User: How does this starting nanobody sit on its target, a DUF4176 domain-containing protein from Streptococcus?

Target: MQNEWLLMLKGALKSLQIADADIEFLESLALVFSGHPDVFTACHLAYLDEEKAYQYHPIIGASYEFTFDYDLGKVTISRPDGQLDLSLPLFQAFLSYVDLLFGKIYPLGSIVELDKELLPEELVASFARENMDFNVVITGRRALVNNQTAYADYIGYVWPYGMDFETQPLLISNLFVKRVISEGYTDARDKHYCDEELRRAYFYDKIFSTLYPKGEIYED

Starting design: QVQLQESGGGLVQAGGSLRLSCAVSGSIVRRYAMDWYRQAPGKQRELVASLVNKALTNYADSVKGRFTITRDNAKNTVYLQMNSLKPEDTAVYYCHAFLIRGVTPPDGLEYWGQGTQVTVSS

Computed backbone of the complex, before any changes:
Amino acid sequence: MQNEWLLMLKGALKSLQIADADIEFLESLALVFSGHPDVFTACHLAYLDEEKAYQYHPIIGASYEFTFDYDLGKVTISRPDGQLDLSLPLFQAFLSYVDLLFGKIYPLGSIVELDKELLPEELVASFARENMDFNVVITGRRALVNNQTAYADYIGYVWPYGMDFETQPLLISNLFVKRVISEGYTDARDKHYCDEELRRAYFYDKIFSTLYPKGEIYED
Amino acid sequence: QVQLQESGGGLVQAGGSLRLSCAVSGSIVRRYAMDWYRQAPGKQRELVASLVNKALTNYADSVKGRFTITRDNAKNTVYLQMNSLKPEDTAVYYCHAFLIRGVTPPDGLEYWGQGTQVTVSS
Repeated sequence: MQNEWLLMLKGALKSLQIADADIEFLESLALVFSGHPDVFTACHLAYLDEEKAYQYHPIIGASYEFTFDYDLGKVTISRPDGQLDLSLPLFQAFLSYVDLLFGKIYPLGSIVELDKELLPEELVASFARENMDFNVVITGRRALVNNQTAYADYIGYVWPYGMDFETQPLLISNLFVKRVISEGYTDARDKHYCDEELRRAYFYDKIFSTLYPKGEIYED
Repeated sequence: QVQLQESGGGLVQAGGSLRLSCAVSGSIVRRYAMDWYRQAPGKQRELVASLVNKALTNYADSVKGRFTITRDNAKNTVYLQMNSLKPEDTAVYYCHAFLIRGVTPPDGLEYWGQGTQVTVSS
């Protein structure tokens, strides 16, 4: 399955007219992001917040340095054995494909803690009054939104209240998950559903996460 | 509750300039992809400009090189600088926000302003 996702990513990058040597570099980076969701999150947030740089220095494996130039509209991605430059629109397209193909899809019933800096202010105040962590239970995954043109990673409800007549669902992305408290049940049927319906079908239909607003690059 | 308030519209001669503002209240502007749409009488609403950050912007072909979208995070405001205005730019201009960073109930994914009229006389 991971080899299939890499082949699909390679095809997408070729369709974006990215050179073969740069594709090979980006395939390696995609595997790093897949294995380290915190690195993917931190890199993505640095880009969105217009930070000038982001650095990843693992104990084992290659270091990566991202240098963003928002006046020239490019990022330089460096590691010990090479570097590449991408336009920022191409970098966003790359991140959107990595998220789609390699992003985590936690099982239904998983309980996750959210980063409180990302919650609505009234929800934060509600949790503070009850001295609670910012936990949600995942009840839906990659739900179609925006007239079925994009997906939200999760639908969830505040733990421990869950869904009842007076609670509201929340749309949540992996970007805002601080940690997983408990993973829900999963089996081969769930894996097949995720792989076929939530990854492959969305890839071919060009349905991306709401985190990546569509632009000219995504249009055929 | 999130609100988008447009201002800066009005009547201007062809070749002139206007700057539209969209003030965001109830949330932080950088959480959103910010867009300007316009709708001329008898036409469908069309995208004019969009912004995710200062380096990731997009423009309709009809306004490229004349219009510039910018964001001021400290003022929680998005702007549309419109130069070399033409009569065909006459429309109601709408600010639009689509959430790209945050957690929200489904009805918090997007917001629209009420619009501001821009009229370009020949």

Model: All structures and outcomes here are unverified predictions, computed rather than measured. Numbering runs sequentially along each chain, without an antibody scheme.

CDR3 lies along the target's Leu170–Leu171 strand, its Arg101 pairing with target Asp49. CDR2 meets target Tyr47, Glu50 and Pro213. Framework residues Lys64 and Arg71 form salt bridges with target Glu216 and Glu50.

User: Each trial mutates the template, the best binder so far. The first takes Leu99 to Arg and Pro105 to Tyr. Leu99 grazes target Thr210; Pro105 rests on target Leu170. Does this weaken binding?

Model: Yes, predicted binding weakens. Tyr105 adds target Pro120, Leu123 and Gln168, but binder Val103 loses target Phe176. Burying more surface may not repay losing proline's rigidity.

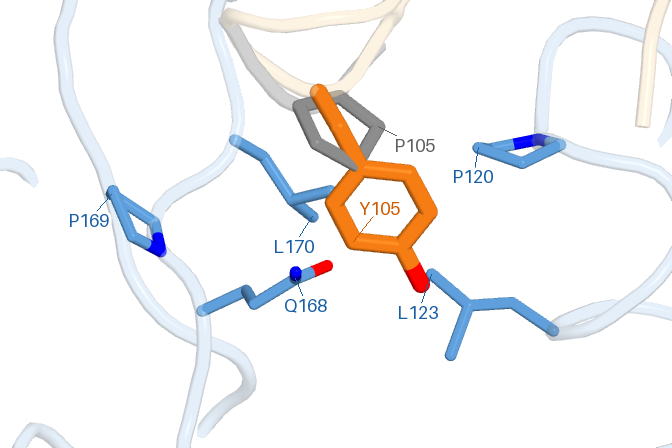
Pro105 to Tyr near target Pro120, Leu123 and Leu170, with the old side chain gray, the new orange and the target blue. The close-ups each come from a single predicted structure, whose polar contacts are dashed; the text counts only contacts that most of the models share.

User: Take Asn53 to Ile, Asn58 to Asp and Phe98 to Gly. Asn53 hydrogen-bonds to target Tyr47's backbone, Asn58 touches target Glu216, and Phe98 meets target Asn146 and Thr210. Would this beat the template?

Model: Probably not; they're predicted about even. Ile53 packs against target Tyr47, Leu48, Glu50 and Tyr70, perhaps offsetting the loss of binder Phe98's contacts and Lys64's salt bridge. The template stays.

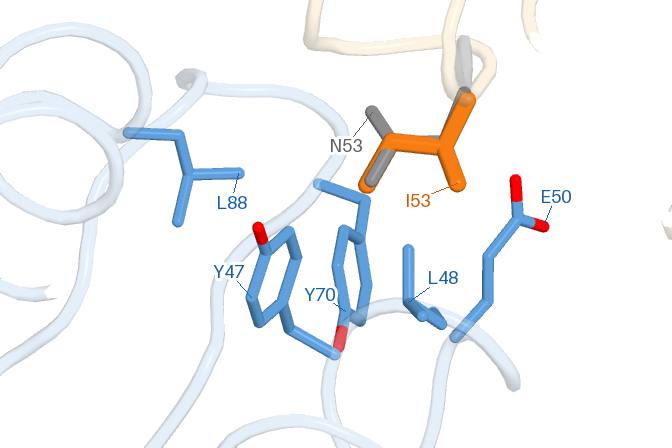
Asn53 to Ile beside target Tyr47, Leu48 and Tyr70.

User: Arg31 brushes target Leu119, Arg101 pairs with target Asp49, and Pro106 lies on target Pro169 and Leu171. Arg31 to Ser, Arg101 to Met, Pro106 to His: keep or toss?

Model: Toss; predicted binding is far worse, with no reliable placement. Methionine cannot make the salt bridge, one plausible cause.

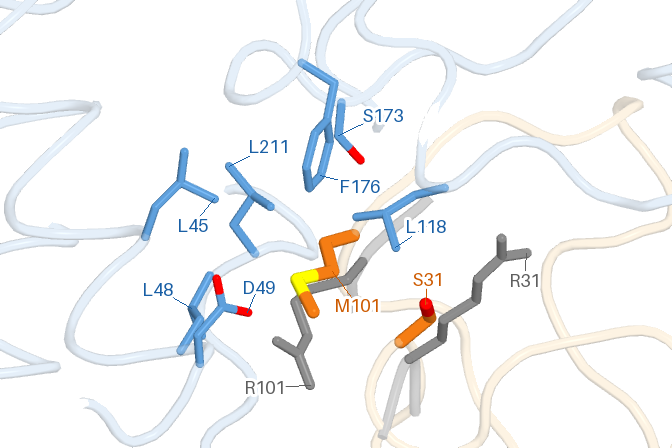
Arg101 to Met and Arg31 to Ser near target Asp49 and Phe176.

User: Asn53 contacts target Tyr47 and Glu50; Gly102 skims target Leu118, Leu171 and Phe176. Rank Asn53 to Leu plus Gly102 to Leu against the template.

Model: The variant is predicted stronger and becomes the template. Leu53 packs on the same partners. Leu102 nestles among target Ala152, Leu171, Ile172 and Thr210, its backbone hydrogen-bonding to target Ser173. It plausibly fills a hydrophobic space glycine leaves empty, though neither mutation appears alone.

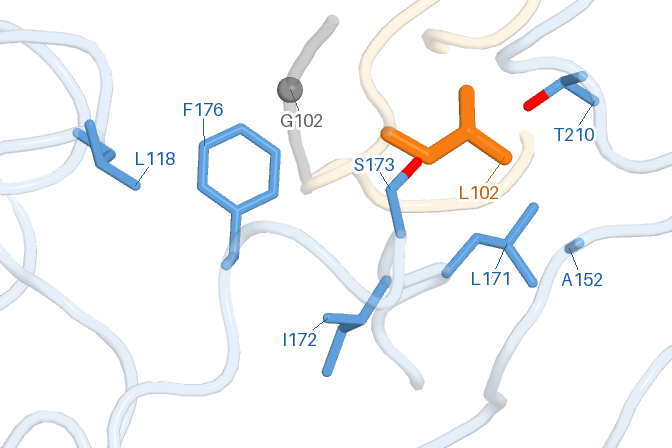
Gly102 to Leu among target Ala152, Leu171, Ile172 and Ser173.

User: Leu53 leans on target Tyr47 and Glu50, Pro105 on target Leu170. Do Leu53 to Arg and Pro105 to Ser gain or lose affinity?

Model: They're predicted to lose a great deal, leaving the pose uncertain. Both put polar groups where nonpolar ones packed, which may be why.

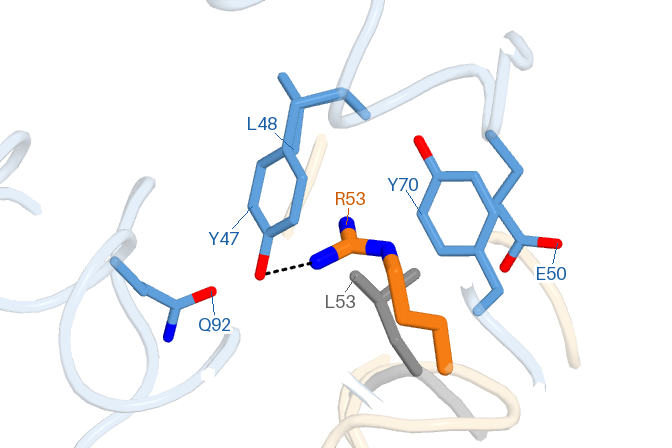
Leu53 to Arg near target Tyr47 and Glu50.

User: Arg31 now pairs with target Glu122, Ile100 touches target Leu211 and Pro213, and Pro106 covers target Pro169. Say whether Arg31 to Val, Ile100 to Thr and Pro106 to Phe raise binding.

Model: They don't; predicted binding drops sharply, without a dependable pose. Losing the salt bridge or the proline could be responsible.

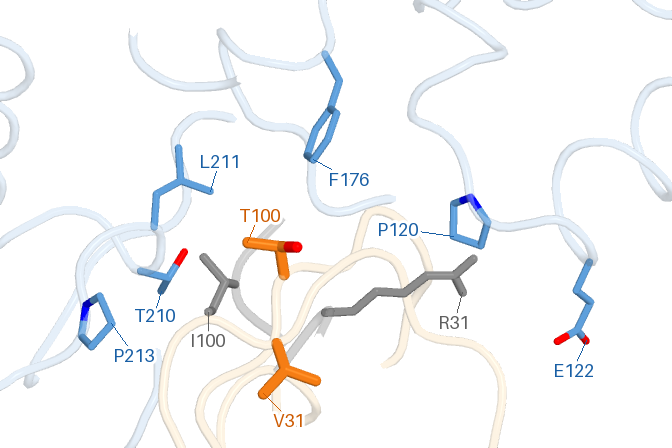
Ile100 to Thr and Arg31 to Val near target Glu122, Thr210 and Pro213.

User: Do Leu53 to Ala and Ile100 to Val, at the contacts with target Tyr47 and Pro213 respectively, make the binder less effective?

Model: Yes, far less in the prediction, and no convincing complex forms. Trimming both side chains may remove too much packing.

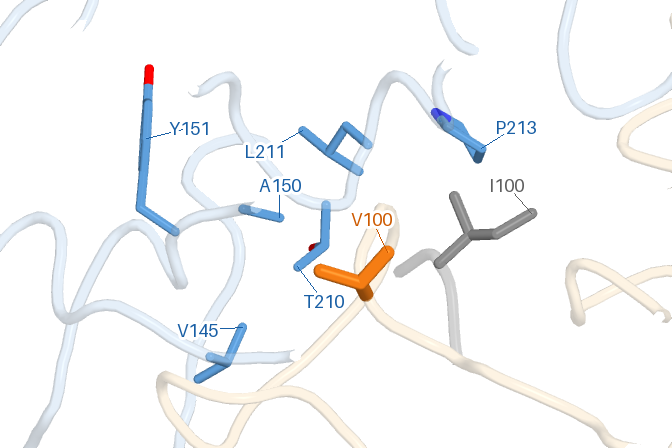
Ile100 to Val, overlaid on the template's pose, near target Thr210, Leu211 and Pro213.

User: Ala55 only brushes target Tyr70 and Leu88, and Leu99 target Thr210. Would Ala55 to Met with Leu99 to Asp beat the template?

Model: Probably not; it's predicted to fall far short, with no trustworthy pose. Such light contacts don't explain this.

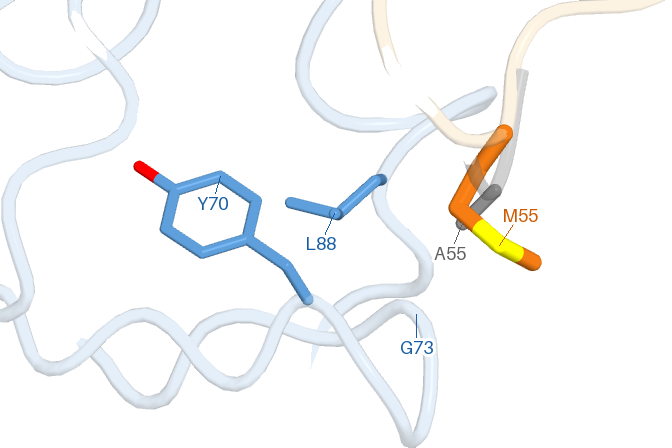
Ala55 to Met near target Tyr70, Gly73 and Leu88.

User: Thr104 bonds backbone to backbone with target Leu171, which Pro106 also touches. Thr104 to Ile and Pro106 to Phe: keep or toss?

Model: Toss; modelled binding is much worse and the placement unclear. Replacing proline may disturb the loop's alignment with the strand.

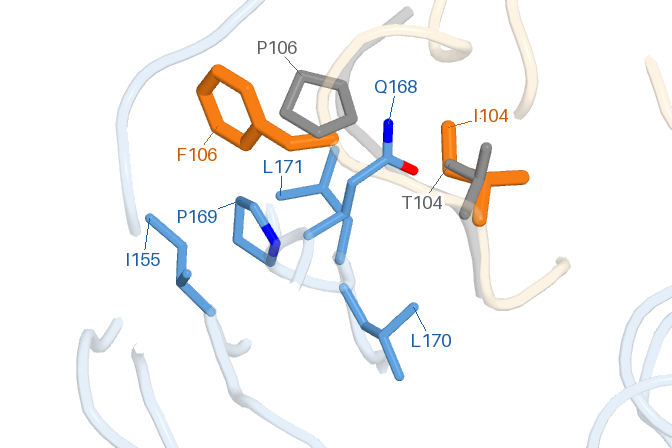
Pro106 to Phe and Thr104 to Ile along target Pro169, Leu170 and Leu171.

User: Asn58 touches target Glu216, and Pro106 target Pro169 and Leu171. Rank Asn58 to Arg plus Pro106 to Met against the template.

Model: The template is predicted far stronger; the variant finds no settled pose. Arginine should suit a glutamate, so suspicion again falls on replacing Pro106, though that never happens alone.

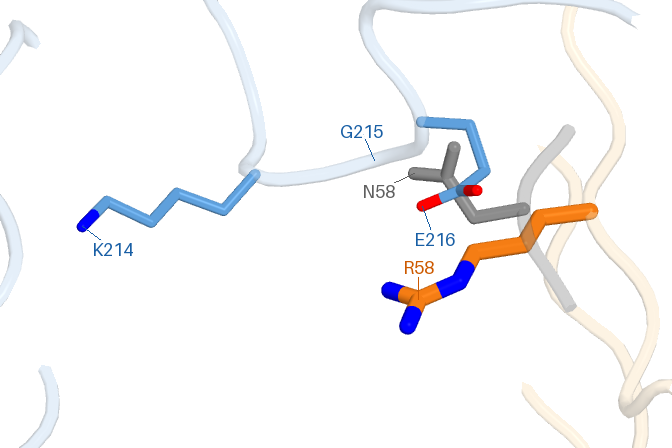
Asn58 to Arg near target Lys214 and Glu216.

User: Val52 touches target Pro213, Lys54 now pairs with target Asp71, and Ile100 meets target Leu211 and Pro213. Assess Val52 to Phe, Lys54 to Ser and Ile100 to Thr.

Model: A predicted gain in affinity makes this the template. Phe52 spans target Leu48, Gln92 and Pro213, Ser54 hydrogen-bonds to target Glu50, and Thr100 retains a backbone bond to target Thr210. The ring's wider reach may help. Thr100 also appeared in a sharp loss, so its companions evidently matter.

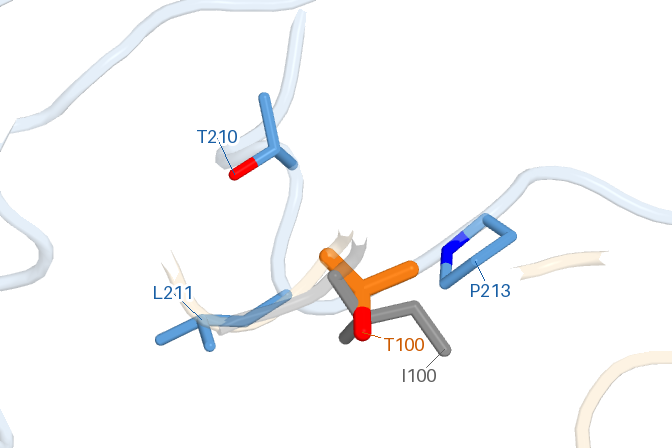
Ile100 to Thr beside target Thr210, Leu211 and Pro213.

User: Asn58 rests on target Glu216, Thr100 on target Pro213. Say whether Asn58 to Pro and Thr100 to Ile raise binding.

Model: They don't; they lower predicted binding. Pro58 makes no lasting contact, Ile100 shifts to target Leu211, and binder Ala33 leaves target Pro213. Looser packing around Pro213 may contribute.

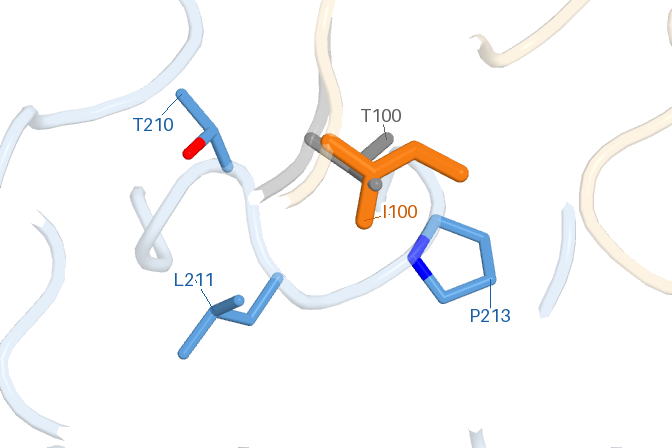
Thr100 to Ile beside target Thr210, Leu211 and Pro213.

User: Phe52 reaches target Leu48 and Pro213, Leu99 grazes target Thr210, and Val103 sits among target Leu119, Leu123 and Phe176. Do Phe52 to Tyr, Leu99 to Ile and Val103 to Asn weaken binding?

Model: Yes, greatly in the model, which cannot place the binder reliably. An amide in Val103's oily pocket is a likely cost.

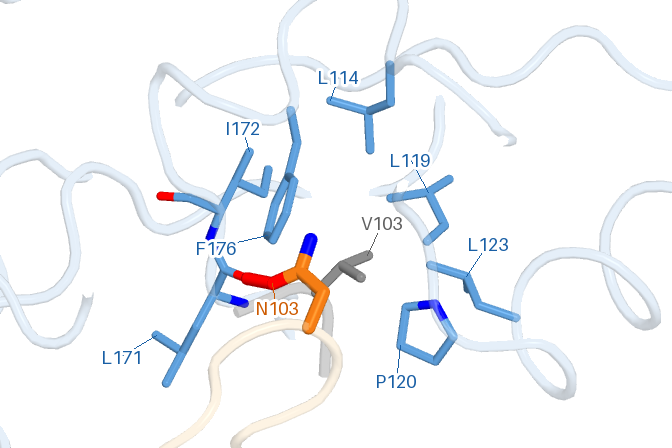
Val103 to Asn among target Leu119, Leu123 and Phe176.

User: Arg30 pairs with target Asp49; Arg31 touches target Pro120 and pairs with Glu122. Would Arg30 to Ser with Arg31 to Trp beat the template?

Model: Most likely, yes; the predicted improvement makes it the template. Ser30 has no stable partner, while Trp31 packs against target Pro120 and Phe176. Covering that nonpolar surface may outweigh two lost salt bridges, especially as binder Arg101 still serves target Asp49.

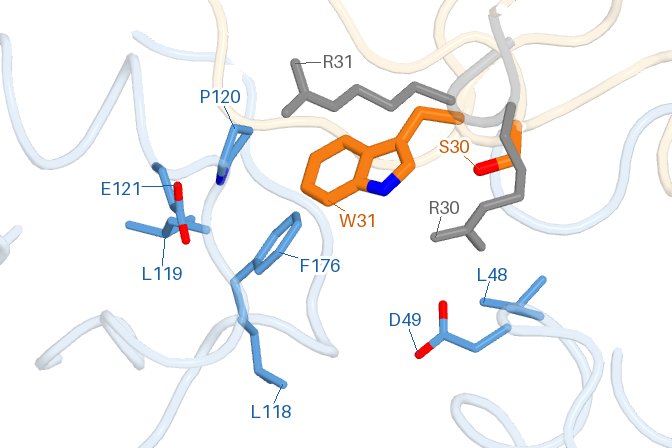
Arg31 to Trp and Arg30 to Ser near target Asp49, Pro120 and Phe176.

User: Leu53 now touches target Tyr47 and Leu48, Thr100 target Pro213, and Pro105 target Gln168 and Leu170. Leu53 to Ile, Thr100 to Leu, Pro105 to Tyr: keep or toss?

Model: Toss; predicted binding worsens. Tyr105 adds target Pro169, but binder Pro106 and Leu109 lose target Leu171 and Val145, respectively. As before, tyrosine may unsettle the loop.

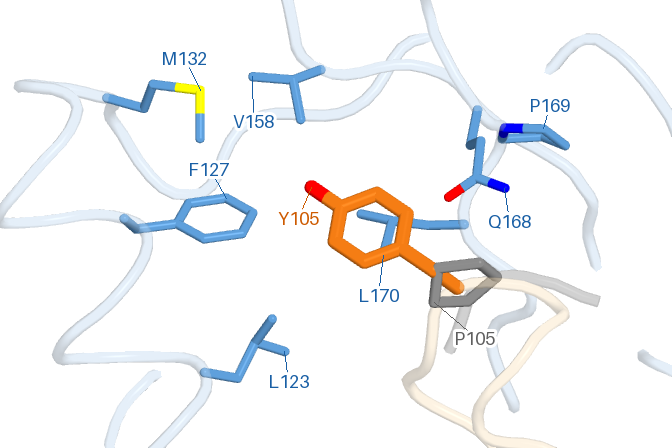
Pro105 to Tyr near target Gln168, Pro169 and Leu170.

User: Phe98 touches target Asn146, Arg101 pairs with target Asp49, and Leu102 packs against target Ala152 and Ile172. Rank Phe98 to Asn, Arg101 to Tyr and Leu102 to Gln against the template.

Model: The template is predicted much stronger; the variant has no credible pose. Removing a salt bridge and making a hydrophobic anchor polar could both hurt.

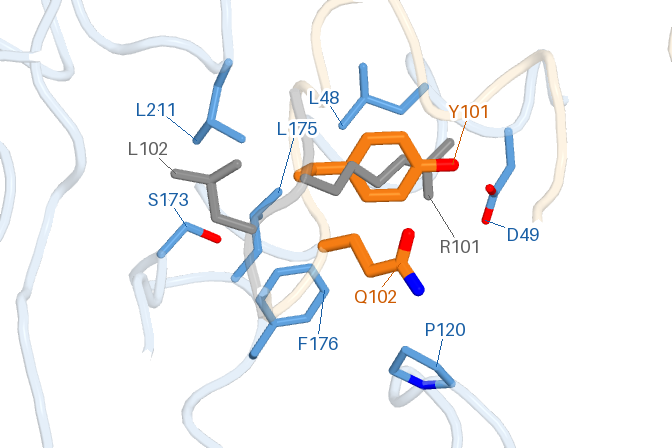
Arg101 to Tyr and Leu102 to Gln near target Asp49, Ser173 and Phe176.

User: Ala55 touches target Leu88, Leu56 target Gln92, and Thr100 target Pro213. Assess Ala55 to Leu, Leu56 to Arg and Thr100 to Asn.

Model: Predicted affinity falls steeply. Asn100 adds a backbone bond to target Ser173, but Leu55 and Arg56 disengage, and binder Phe52 loses target Leu48 and Gln92. CDR2 seems to lift away.

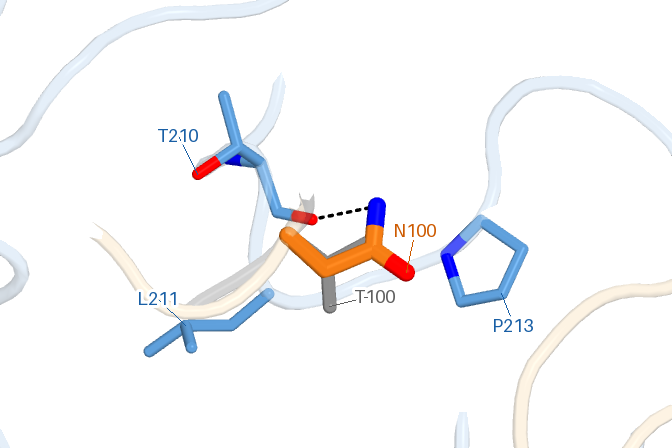
Thr100 to Asn beside target Thr210, Leu211 and Pro213.

User: Which design is best overall, and what does this target want?

Model: The current template, predicted far better than the start, with a confidently modelled interface. It carries Ser30, Trp31, Phe52, Leu53, Ser54, Thr100 and Leu102.

Final design: QVQLQESGGGLVQAGGSLRLSCAVSGSIVSWYAMDWYRQAPGKQRELVASLFLSALTNYADSVKGRFTITRDNAKNTVYLQMNSLKPEDTAVYYCHAFLTRLVTPPDGLEYWGQGTQVTVSS

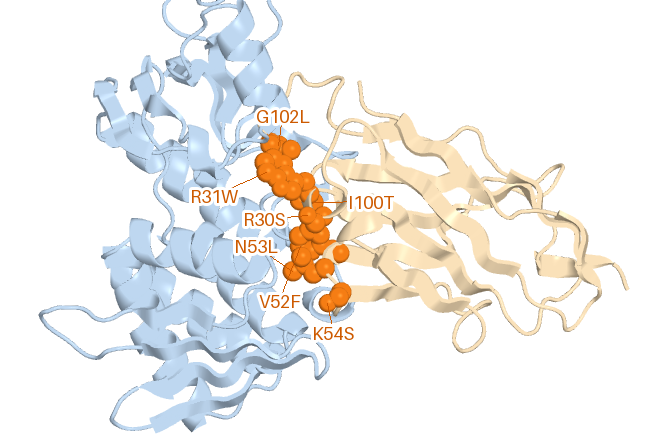
The final complex, target pale blue and binder pale orange, with changed side chains as orange spheres.

The predictions favor a CDR3 whose backbone bonds to target Leu171, Ser173 and Thr210, with hydrophobic side chains at binder 102 and 103, arginine at 101 facing target Asp49, and prolines at 105 and 106. Around it they favor aromatics at binder 31 and 52, leucine at 53, and small polar residues at 54 and 100.

They disfavor polar replacements at 102 or 103, losing Arg101 or either proline, and bulk at 55. Because mutations always come in groups, these preferences remain inferences.